# Fitting a minibinder to a GreA/GreB helix

How does a small protein grip a helix that offers little charge to pair with? The target is a GreA/GreB C-terminal domain-containing transcription elongation factor from the Parcubacteria group. Along one of its helices, methionine, tyrosine and leucine side chains alternate with low spots of glycine and alanine, and polar residues lie nearby. A binder must cover this uneven, oily surface without crowding it.

Target sequence: MEKVKTYILDQIIEELKTQIQNAEKGRSHSIEESKSHKGAMTSQYLAGGYSALLVELNKTLGILKFIRNHPPVITTKGSNYTIVEIKDLDNGMIIKYFLLPVGGGNTYEVEGEKITVINVGAPLAHAFIGTVSSDEVKIEIKRNTKRFSIISVS

Starting binder, 94 residues: MSEDEKLESLLEIGIEVLAEADPGYKERLSNPDAFSPFPSFPLNPKSPLYAIAKALIRRIARESEGQYLKFKDRVSADPELKELKDRIVDGEDD

Predicted starting complex, target first:
Amino acid sequence: MEKVKTYILDQIIEELKTQIQNAEKGRSHSIEESKSHKGAMTSQYLAGGYSALLVELNKTLGILKFIRNHPPVITTKGSNYTIVEIKDLDNGMIIKYFLLPVGGGNTYEVEGEKITVINVGAPLAHAFIGTVSSDEVKIEIKRNTKRFSIISVS
Amino acid sequence: MSEDEKLESLLEIGIEVLAEADPGYKERLSNPDAFSPFPSFPLNPKSPLYAIAKALIRRIARESEGQYLKFKDRVSADPELKELKDRIVDGEDD
């Protein structure tokens, strides 16, 4: 299980490094355009936007690297750095969430299993904090309430 | 027209709308903090440009209903831009 977590962290870190590189190129291009041509307000806005985005991306990268090097203690209670396996009580679908304090929204495949990262501070993740195997939770999705059972926490 | 070209067009329209409403807006463009808020977790957005365009559209909608209606009217003149704006507003990315 810990190898699964570190694999996902490494994938996220590589994706984030790529996003940082792309944002740096975008910033440099926007600055150059703002100097040499019609000085469009769009180029000035983009330069500022890329700068603000880079601050957030680098902050996120630092947090992920810290977690990668100092992983939280293993637990079976839903929390930061846990994988929560749930079952949709309506259709039986099995879903695995990896709770992290930053990032979220992407799904990773590890050994044929799909794991979706969610932010521990997001509304969805609040349903899983403090939960243990056999607990039931309710989650509101697009004005619908769905029920899940917690299969495992690791 | 590529998705990046459409995103740049949306940005141009949005900035034009903001600048018409506020003569001092050009000076504020050089301050990146003035363009917050970006989401705290743009972990893997479709692209940096998409994230920036989304932030601008959200800002216009927050500042003035009248500016947002003007933005929407201008964007709707081009069906491709309208389609992209609707995808961004409906919020299914990330």
């Amino acid at each position: 299980m810990e190898k699964v977590k570190t694999y996902i962290l490494d994938q996220i870190i590589e994706e984030l490094k790529t996003q940082i590189q792309n944002a740096e190129k975008g910033r440099s291009h926007s600055i150059e355009e703002s100097k040499s041509h019609k000085g469009a307000m769009t180029s000035q806005y983009l330069a500022g936007g890329y700068s603000a985005l880079l601050v957030e991306l680098n902050k996120t990268l630092g947090i992920l690297k810290f977690i990668r090097n100092h992983p939280p203690v293993i637990t079976t209670k839903g929390s930061n750095y846990t994988i929560v396996e749930i079952k949709d009580l309506d259709n039986g679908m099995i879903i695995k969430y990896f709770l992290l304090p930053v990032g979220g929204g992407n799904t990773y495949e590890v050994e044929g299993e799909k794991i979706t990262v969610i932010n521990v501070g997001a509304p969805l993740a609040h349903a899983f904090i403090g939960t243990v195997s056999s607990d039931e939770v309710k989650i509101e999705i697009k004005r619908n309430t769905k029920r899940f059972s917690i299969i495992s926490v690791s | 027209m590529s998705e990046d070209e459409k995103l740049e067009s949306l940005l141009e329209i949005g900035i034009e709308v903001l600048a018409e409403a506020d003569p001092g807006y050009k000076e504020r463009l050089s301050n990146p903090d003035a363009f917050s808020p970006f989401p705290s977790f743009p972990l893997n957005p479709k692209s940096p440009l998409y994230a920036i365009a989304k932030a601008l559209i959200r800002r216009i909608a927050r500042e003035s209903e009248g500016q947002y209606l003007k933005f929407k009217d201008r964007v709707s003149a081009d069906p491709e831009l309208k389609e992209l704006k609707d995808r961004i507003v409906d919020g299914e990315d990330d």

All structures and binding effects here are computed predictions rather than laboratory measurements. Each step makes substitutions in the running best, which begins as the starting binder.

## 1. I15→T + P42→A

Binder I15, in helix 1, rests on target M41, T42 and Y45, while the binder's loop residue P42 grazes target Q19. Does this variant have better predicted binding than the running best?

Result: No, it is on a par, and the starting binder stays. T15 keeps target M41 and Y45 and hydrogen-bonds to T42, perhaps making up for the smaller oily surface. A42 has no lasting contact.

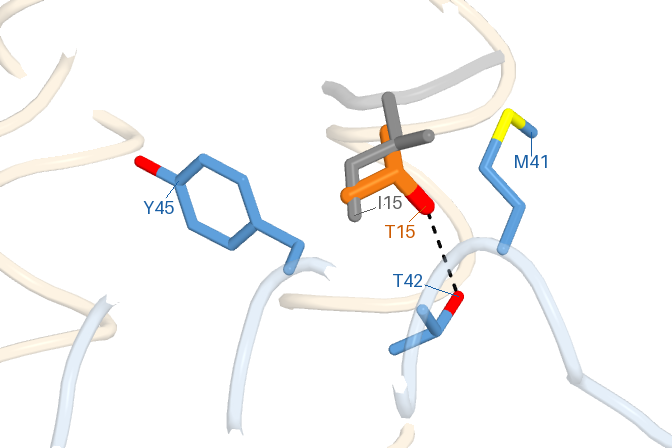
I15→T beside target M41, T42 and Y45, with the old side chain gray, the new one orange and target residues blue. Each close-up shows one of several predicted models, with close polar atoms joined by dashes; the discussion ignores those that don't recur across predictions.

## 2. Y25→F + F41→I

Binder Y25, in helix 2, only brushes target Y45, and binder F41, in the loop, has no steady partner. Does the pair leave predicted binding intact?

Result: Yes, and it improves it, so both substitutions carry forward. F25 settles against target M41 and Y45, and I41 meets target L53. Shedding a hydroxyl may let the ring sit closer to nonpolar neighbors, though either substitution could supply the gain.

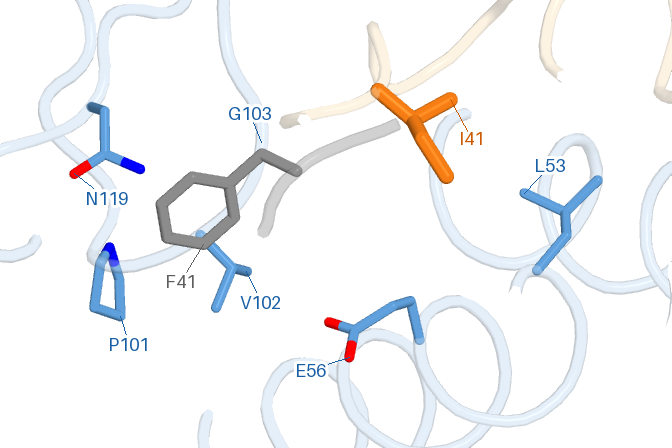
F41→I near target L53, E56 and G103.

## 3. P48→V + L49→Y

In binder helix 3, P48 lies against target N22, A23 and Y50, while L49 skims target L46 and Y50. True or false: this variant is predicted to bind less tightly than the running best.

Result: True, far less tightly, and no reliable binding pose emerges. Proline's compact ring may suit the meeting point of two target helices, or tyrosine may be too bulky beside it.

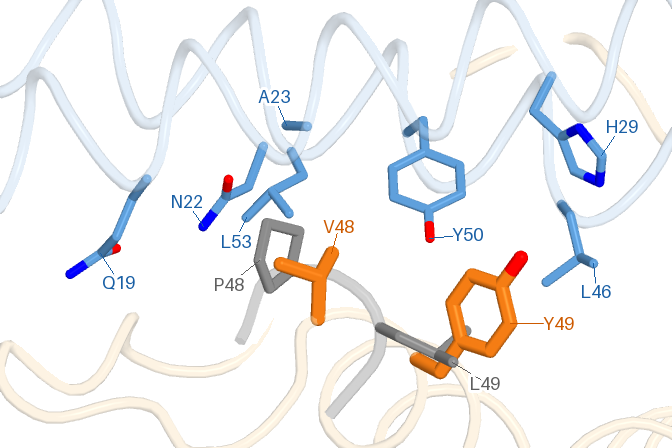
P48→V + L49→Y with target N22, A23, L46 and Y50.

## 4. A19→I + L43→Q

Binder A19, in helix 1, contacts target M41, and the binder's loop residue L43 contacts target I12 and G103. Is this variant expected to bind less well than the running best?

Result: Yes, less well. I19 hardly reaches target M41, and Q43 leaves target I12 to lie on G103 and G104. Binder S30 and P32 gain contacts, but binder F25 loses target M41, E12 loses T42 and A51 loses L53. The larger residue at 19 may disturb the surrounding fit.

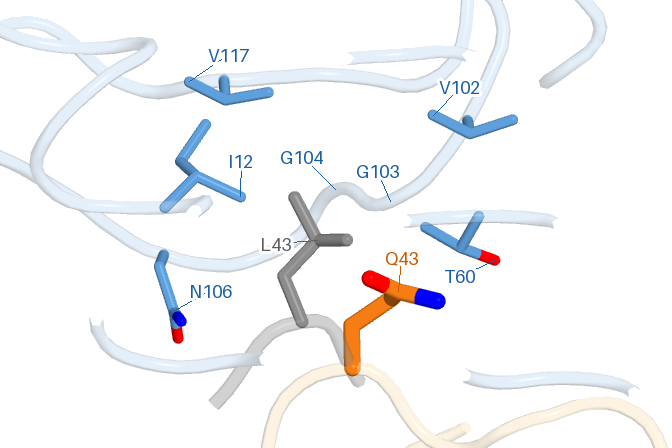
L43→Q near target I12, G103 and G104.

## 5. F35→P + L43→K

In the binder loop, F35 covers target Y45, G48 and G49, and L43 touches target I12 and G103. Which way does predicted binding move?

Result: Downward: binding deteriorates. Neither new residue holds a contact, the pose shifts, and binder F25 and A51 lose target Y45 and L53, respectively. A flat ring suits a glycine-rich helix face, so removing it is a plausible cause.

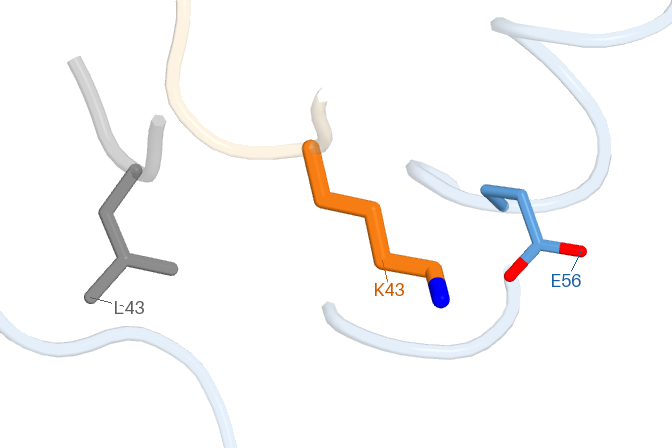
L43→K near target E56, with the old binder laid onto the new pose.

## 6. F25→H + L43→Y

Binder F25 leans on target M41 and Y45, and binder L43 on target I12 and G103. Compared with the running best, does this version improve predicted binding?

Result: No, binding declines. H25 makes no steady contact, while Y43 moves to target L16 and L57. Histidine is probably too polar to replace phenylalanine on this patch, although Y43 may share responsibility.

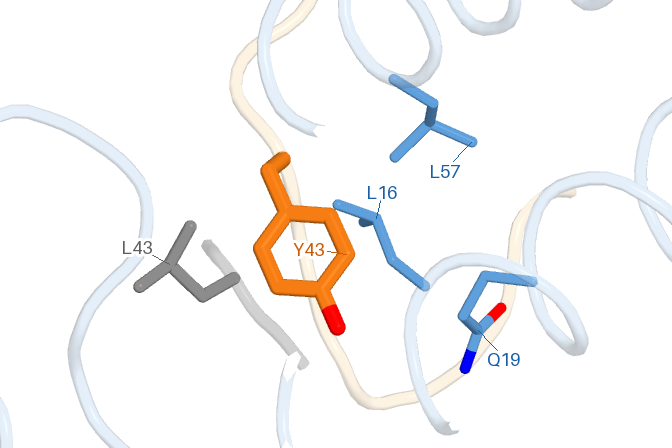
L43→Y near target L16, Q19 and L57, with the old binder laid onto the new pose.

## 7. L29→F + L49→Q

Binder L29, in helix 2, presses on target M41 and Y45, while binder L49 lightly touches target L46 and Y50. Does predicted binding survive these substitutions?

Result: No, it is severely impaired, and the complex has no dependable arrangement. Phenylalanine could crowd target Y45, or glutamine could remove nonpolar support from binder helix 3.

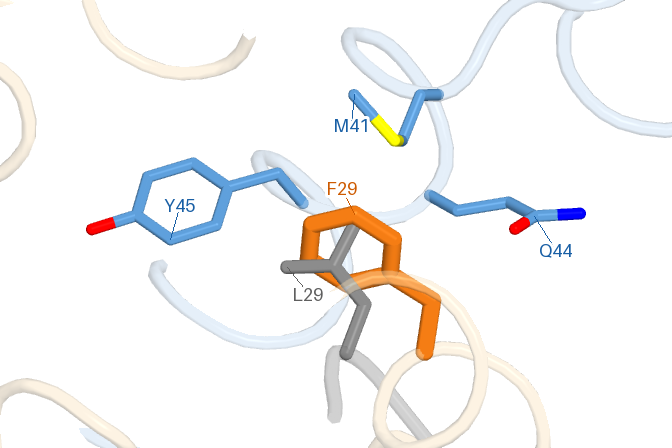
L29→F beside target M41, Q44 and Y45.

## 8. L11→K + P48→L

Binder L11, in helix 1, sits on target Y45 and L46, and binder P48 on target N22, A23 and Y50. True or false: the variant's computed binding is weaker than that of the running best.

Result: True, much weaker, with no trustworthy pose. Lysine would bring charge onto an oily patch, and leucine may fit poorly in proline's niche. Either could explain the loss.

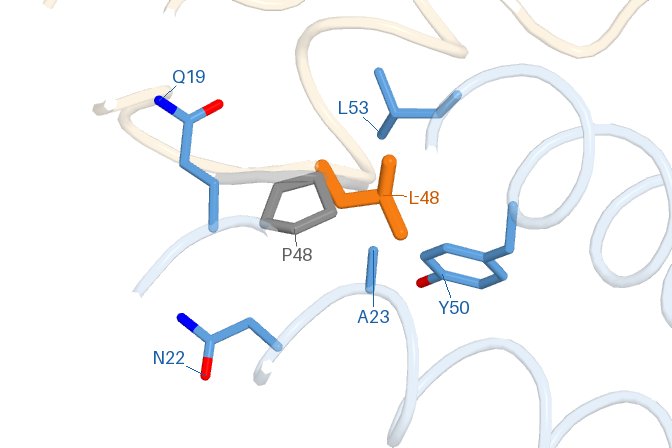
P48→L near target N22, A23 and Y50, with the variant laid onto the earlier design's pose.

## 9. F38→Y + I41→F

In the binder loop, F38 touches target A52 and L53, and I41 touches target L53. The second substitution restores the starting residue. Is this variant predicted to bind less well than the running best?

Result: No, it binds better in the prediction, and both substitutions are kept. Y38 moves onto target Y45 and G49, while F41 covers target A52 and L53. The rings appear to divide the helix face between them, so the value of F41 may depend on its neighbor.

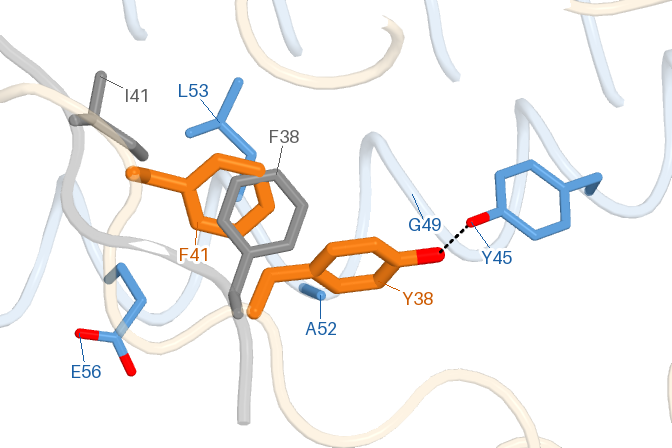
F38→Y + I41→F along target Y45, G49, A52 and L53.

## 10. I15→D + A21→S + K26→S

Binder I15 contacts target M41, T42 and Y45. Binder A21, at the end of helix 1, has no regular partner, and binder K26, in helix 2, lies along target M41. In which direction, if any, does predicted binding change?

Result: Sharply downward, with no convincing pose. Burying aspartate's charge against methionine and tyrosine is a likely cost, since neutral threonine is tolerated there in step 1. Shortening K26 may add to it.

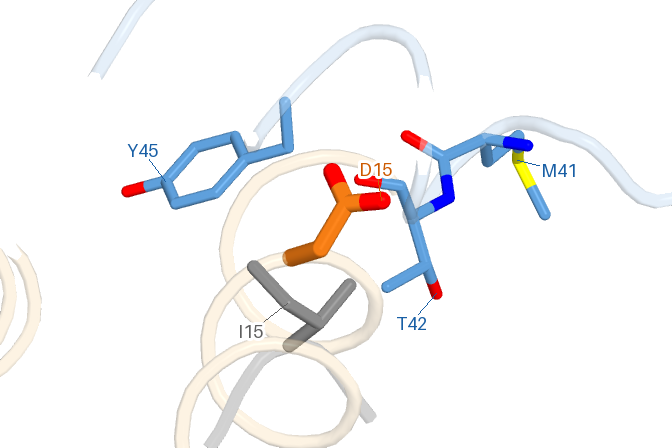
I15→D beside target M41, T42 and Y45.

## 11. F25→M + L49→F

Binder F25 rests on target M41, and binder L49 grazes target L46 and Y50. Does this version beat the running best in predicted binding?

Result: No, binding falls steeply and the pose is uncertain. Both replacements are nonpolar, which suggests that shape matters too. The slight target contacts of L49 do not explain why variants that change it fare so badly.

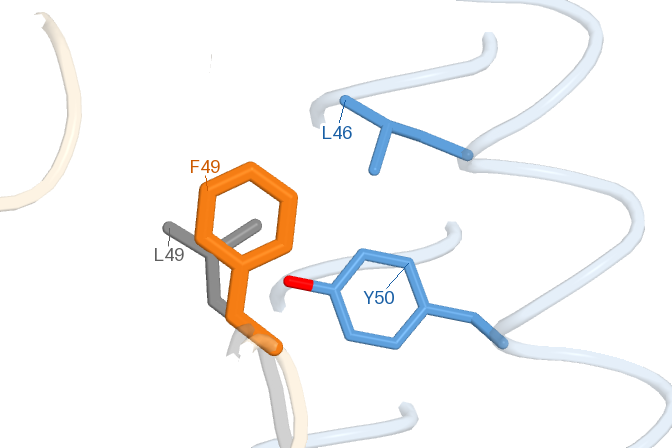
L49→F beside target L46 and Y50.

## 12. L18→R + S30→A

Binder L18, in helix 1, makes no consistent target contact, and binder S30, in helix 2, just reaches target Q44. Is predicted binding left intact?

Result: Yes, essentially untouched, and the running best stands. Neither R18 nor A30 engages the target steadily. The new charge is probably tolerated because it stays outside the interface.

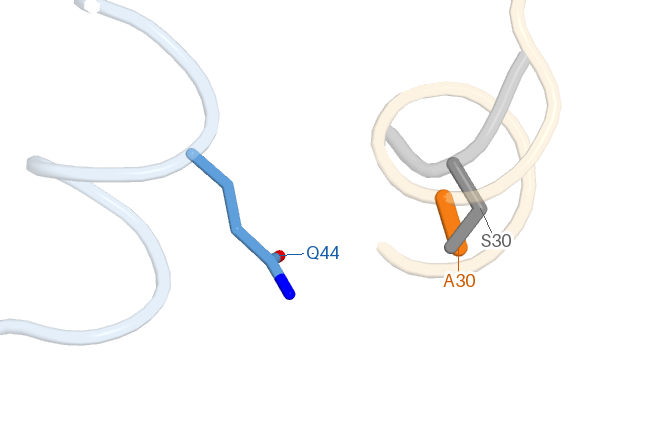
S30→A near target Q44.

## 13. S47→H + I52→T

The binder's loop residue S47 brushes target Q19, while binder I52, in helix 3, fits against target L46, G49 and Y50. True or false: this variant is modelled to bind less tightly than the running best.

Result: True, by a wide margin, and it cannot be placed with confidence. Threonine may fill the hollow over target G49 poorly. Histidine could also disrupt the start of binder helix 3, where serine is a natural cap.

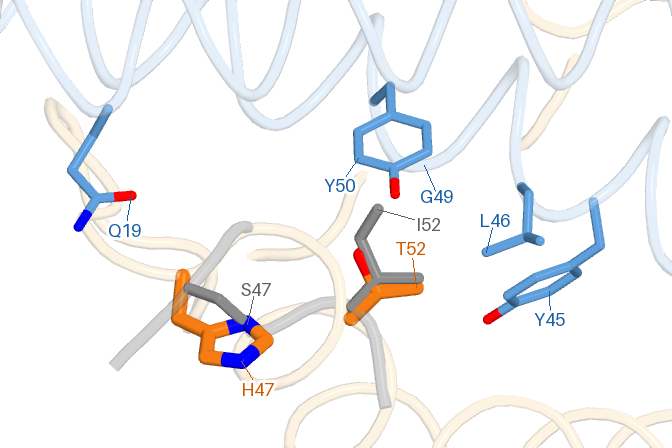
S47→H + I52→T near target Q19, L46, G49 and Y50, with the variant laid onto the earlier design's pose.

## 14. L49→Y + I52→V

Binder L49 skims target L46 and Y50, and binder I52 nestles against both and against target G49. Does the variant bind less well than the running best in the model?

Result: Yes, far less well, with no settled pose. Valine lacks just one of isoleucine's carbons and might leave a gap. However, L49→Y also features in step 3's large loss, so valine cannot be singled out.

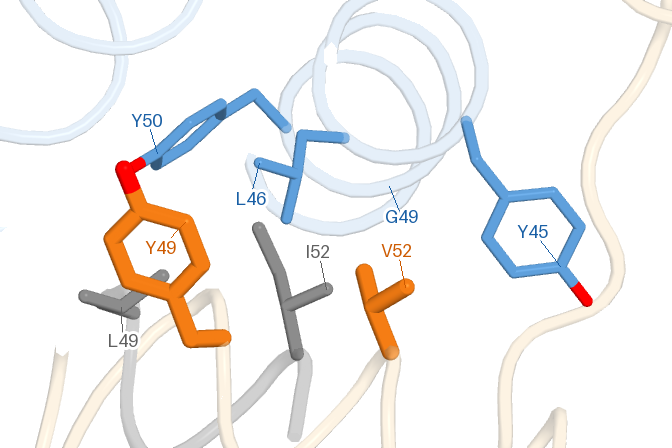
L49→Y + I52→V with target L46, G49 and Y50.

## 15. S30→A + L56→Q

Binder S30 lightly touches target Q44, and binder L56, in helix 3, contacts target Y45. What is the direction of any change in predicted binding?

Result: There is no clear change, and neither substitution is adopted. A30 still grazes target Q44, and Q56 still lies on target Y45. Glutamine's methylene groups can apparently stand in for leucine here.

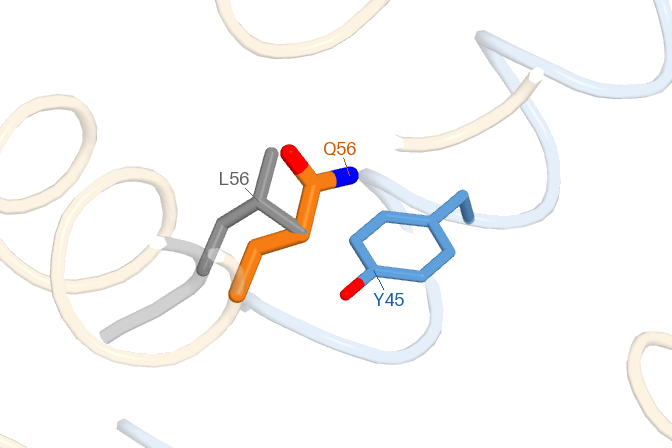
L56→Q beside target Y45.

## 16. I15→V + S30→A + L43→K

Binder I15 sits on target M41, T42 and Y45. Binder S30 and L43 now only brush target Q44 and G103, respectively. Does this version improve on the running best in predicted binding?

Result: Yes, binding improves, and all three carry forward. V15 and A30 keep the same partners, and K43 grazes target G103 and N119. These contacts hardly explain the gain. S30→A appears in two neutral steps, hinting that V15 or K43 matters more. Lysine's acceptance here also points toward F35→P as the trouble in step 5.

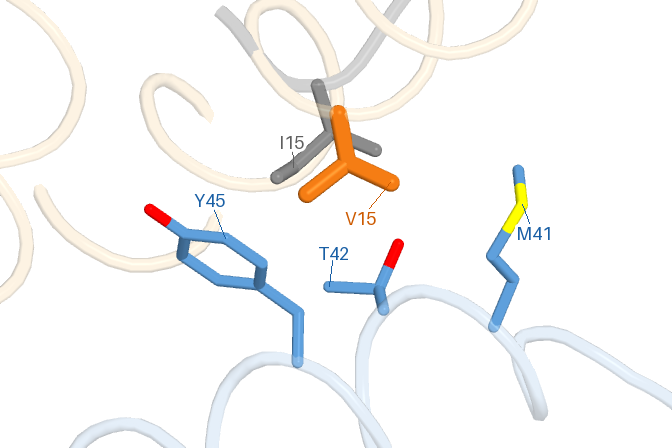
I15→V beside target M41, T42 and Y45.

## 17. K43→H + P48→F + L56→Y

Binder K43 skims target G103 and N119, binder P48 is surrounded by target Q19, N22, A23, Y50 and L53, and binder L56 meets target Y45. Do these substitutions leave predicted binding intact?

Result: No, they impair it greatly, and no credible pose remains. Phenylalanine may overfill proline's niche, consistent with the losses involving valine and leucine, though the accompanying substitutions could contribute.

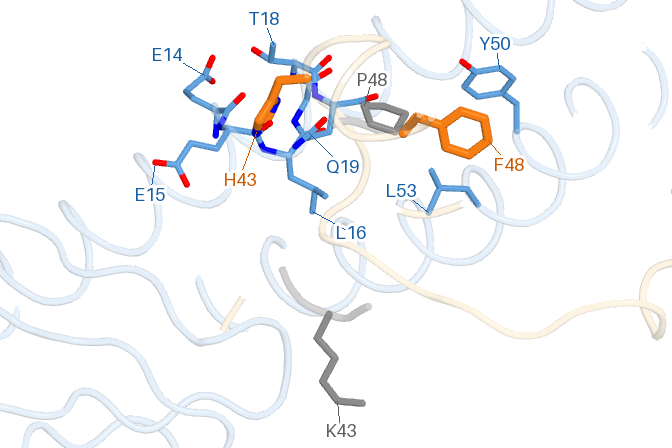
P48→F + K43→H near target Q19, Y50 and L53, with the variant laid onto the earlier design's pose.

## What this target asks of a binder

The best design overall comes from step 16 and carries I15→V + Y25→F + S30→A + F38→Y + L43→K. Its modelled interface is confident, and its predicted binding is far better than the starting binder's.

Final binder: MSEDEKLESLLEIGVEVLAEADPGFKERLANPDAFSPYPSFPKNPKSPLYAIAKALIRRIARESEGQYLKFKDRVSADPELKELKDRIVDGEDD

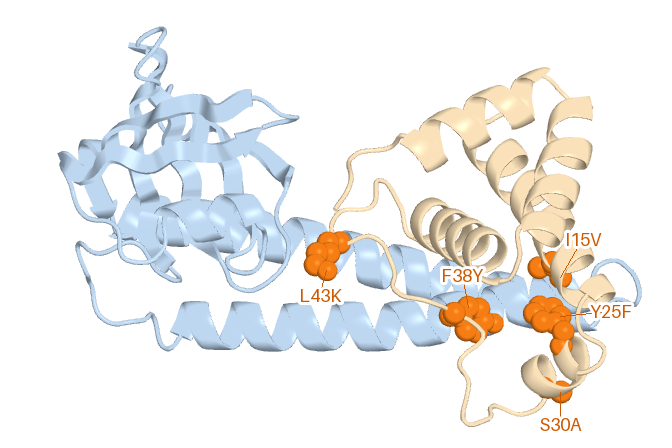
The final complex, with the target pale blue, the binder pale orange and side chains that differ from the start as orange spheres.

The predictions favor a largely nonpolar cover for target M41 and Y45, built from binder L11, V15, F25 and L29, with A19 and K26 against M41 and L56 against Y45. Position 15 suits an uncharged, branched side chain, 19 a small one and 25 a phenyl ring. Position 56 tolerates glutamine.

In the binder loop, they favor keeping F35 and placing aromatic Y38 and F41 over target G49, A52 and L53. In the final model, Y38 also hydrogen-bonds to the backbone of target Y45 and G49. Binder N44 hydrogen-bonds to target N106, and the backbone of binder P45 to target Q19.

In binder helix 3, they favor compact P48 between the target helices, leucine at 49 and isoleucine at 52 over target G49. Every variant altering one of these loses its predicted pose, though always alongside other substitutions. The predictions argue against extra bulk at binder 48 or 49 and against charge at 11 or 15, while leaving room for charge at the peripheral positions 18 and 43.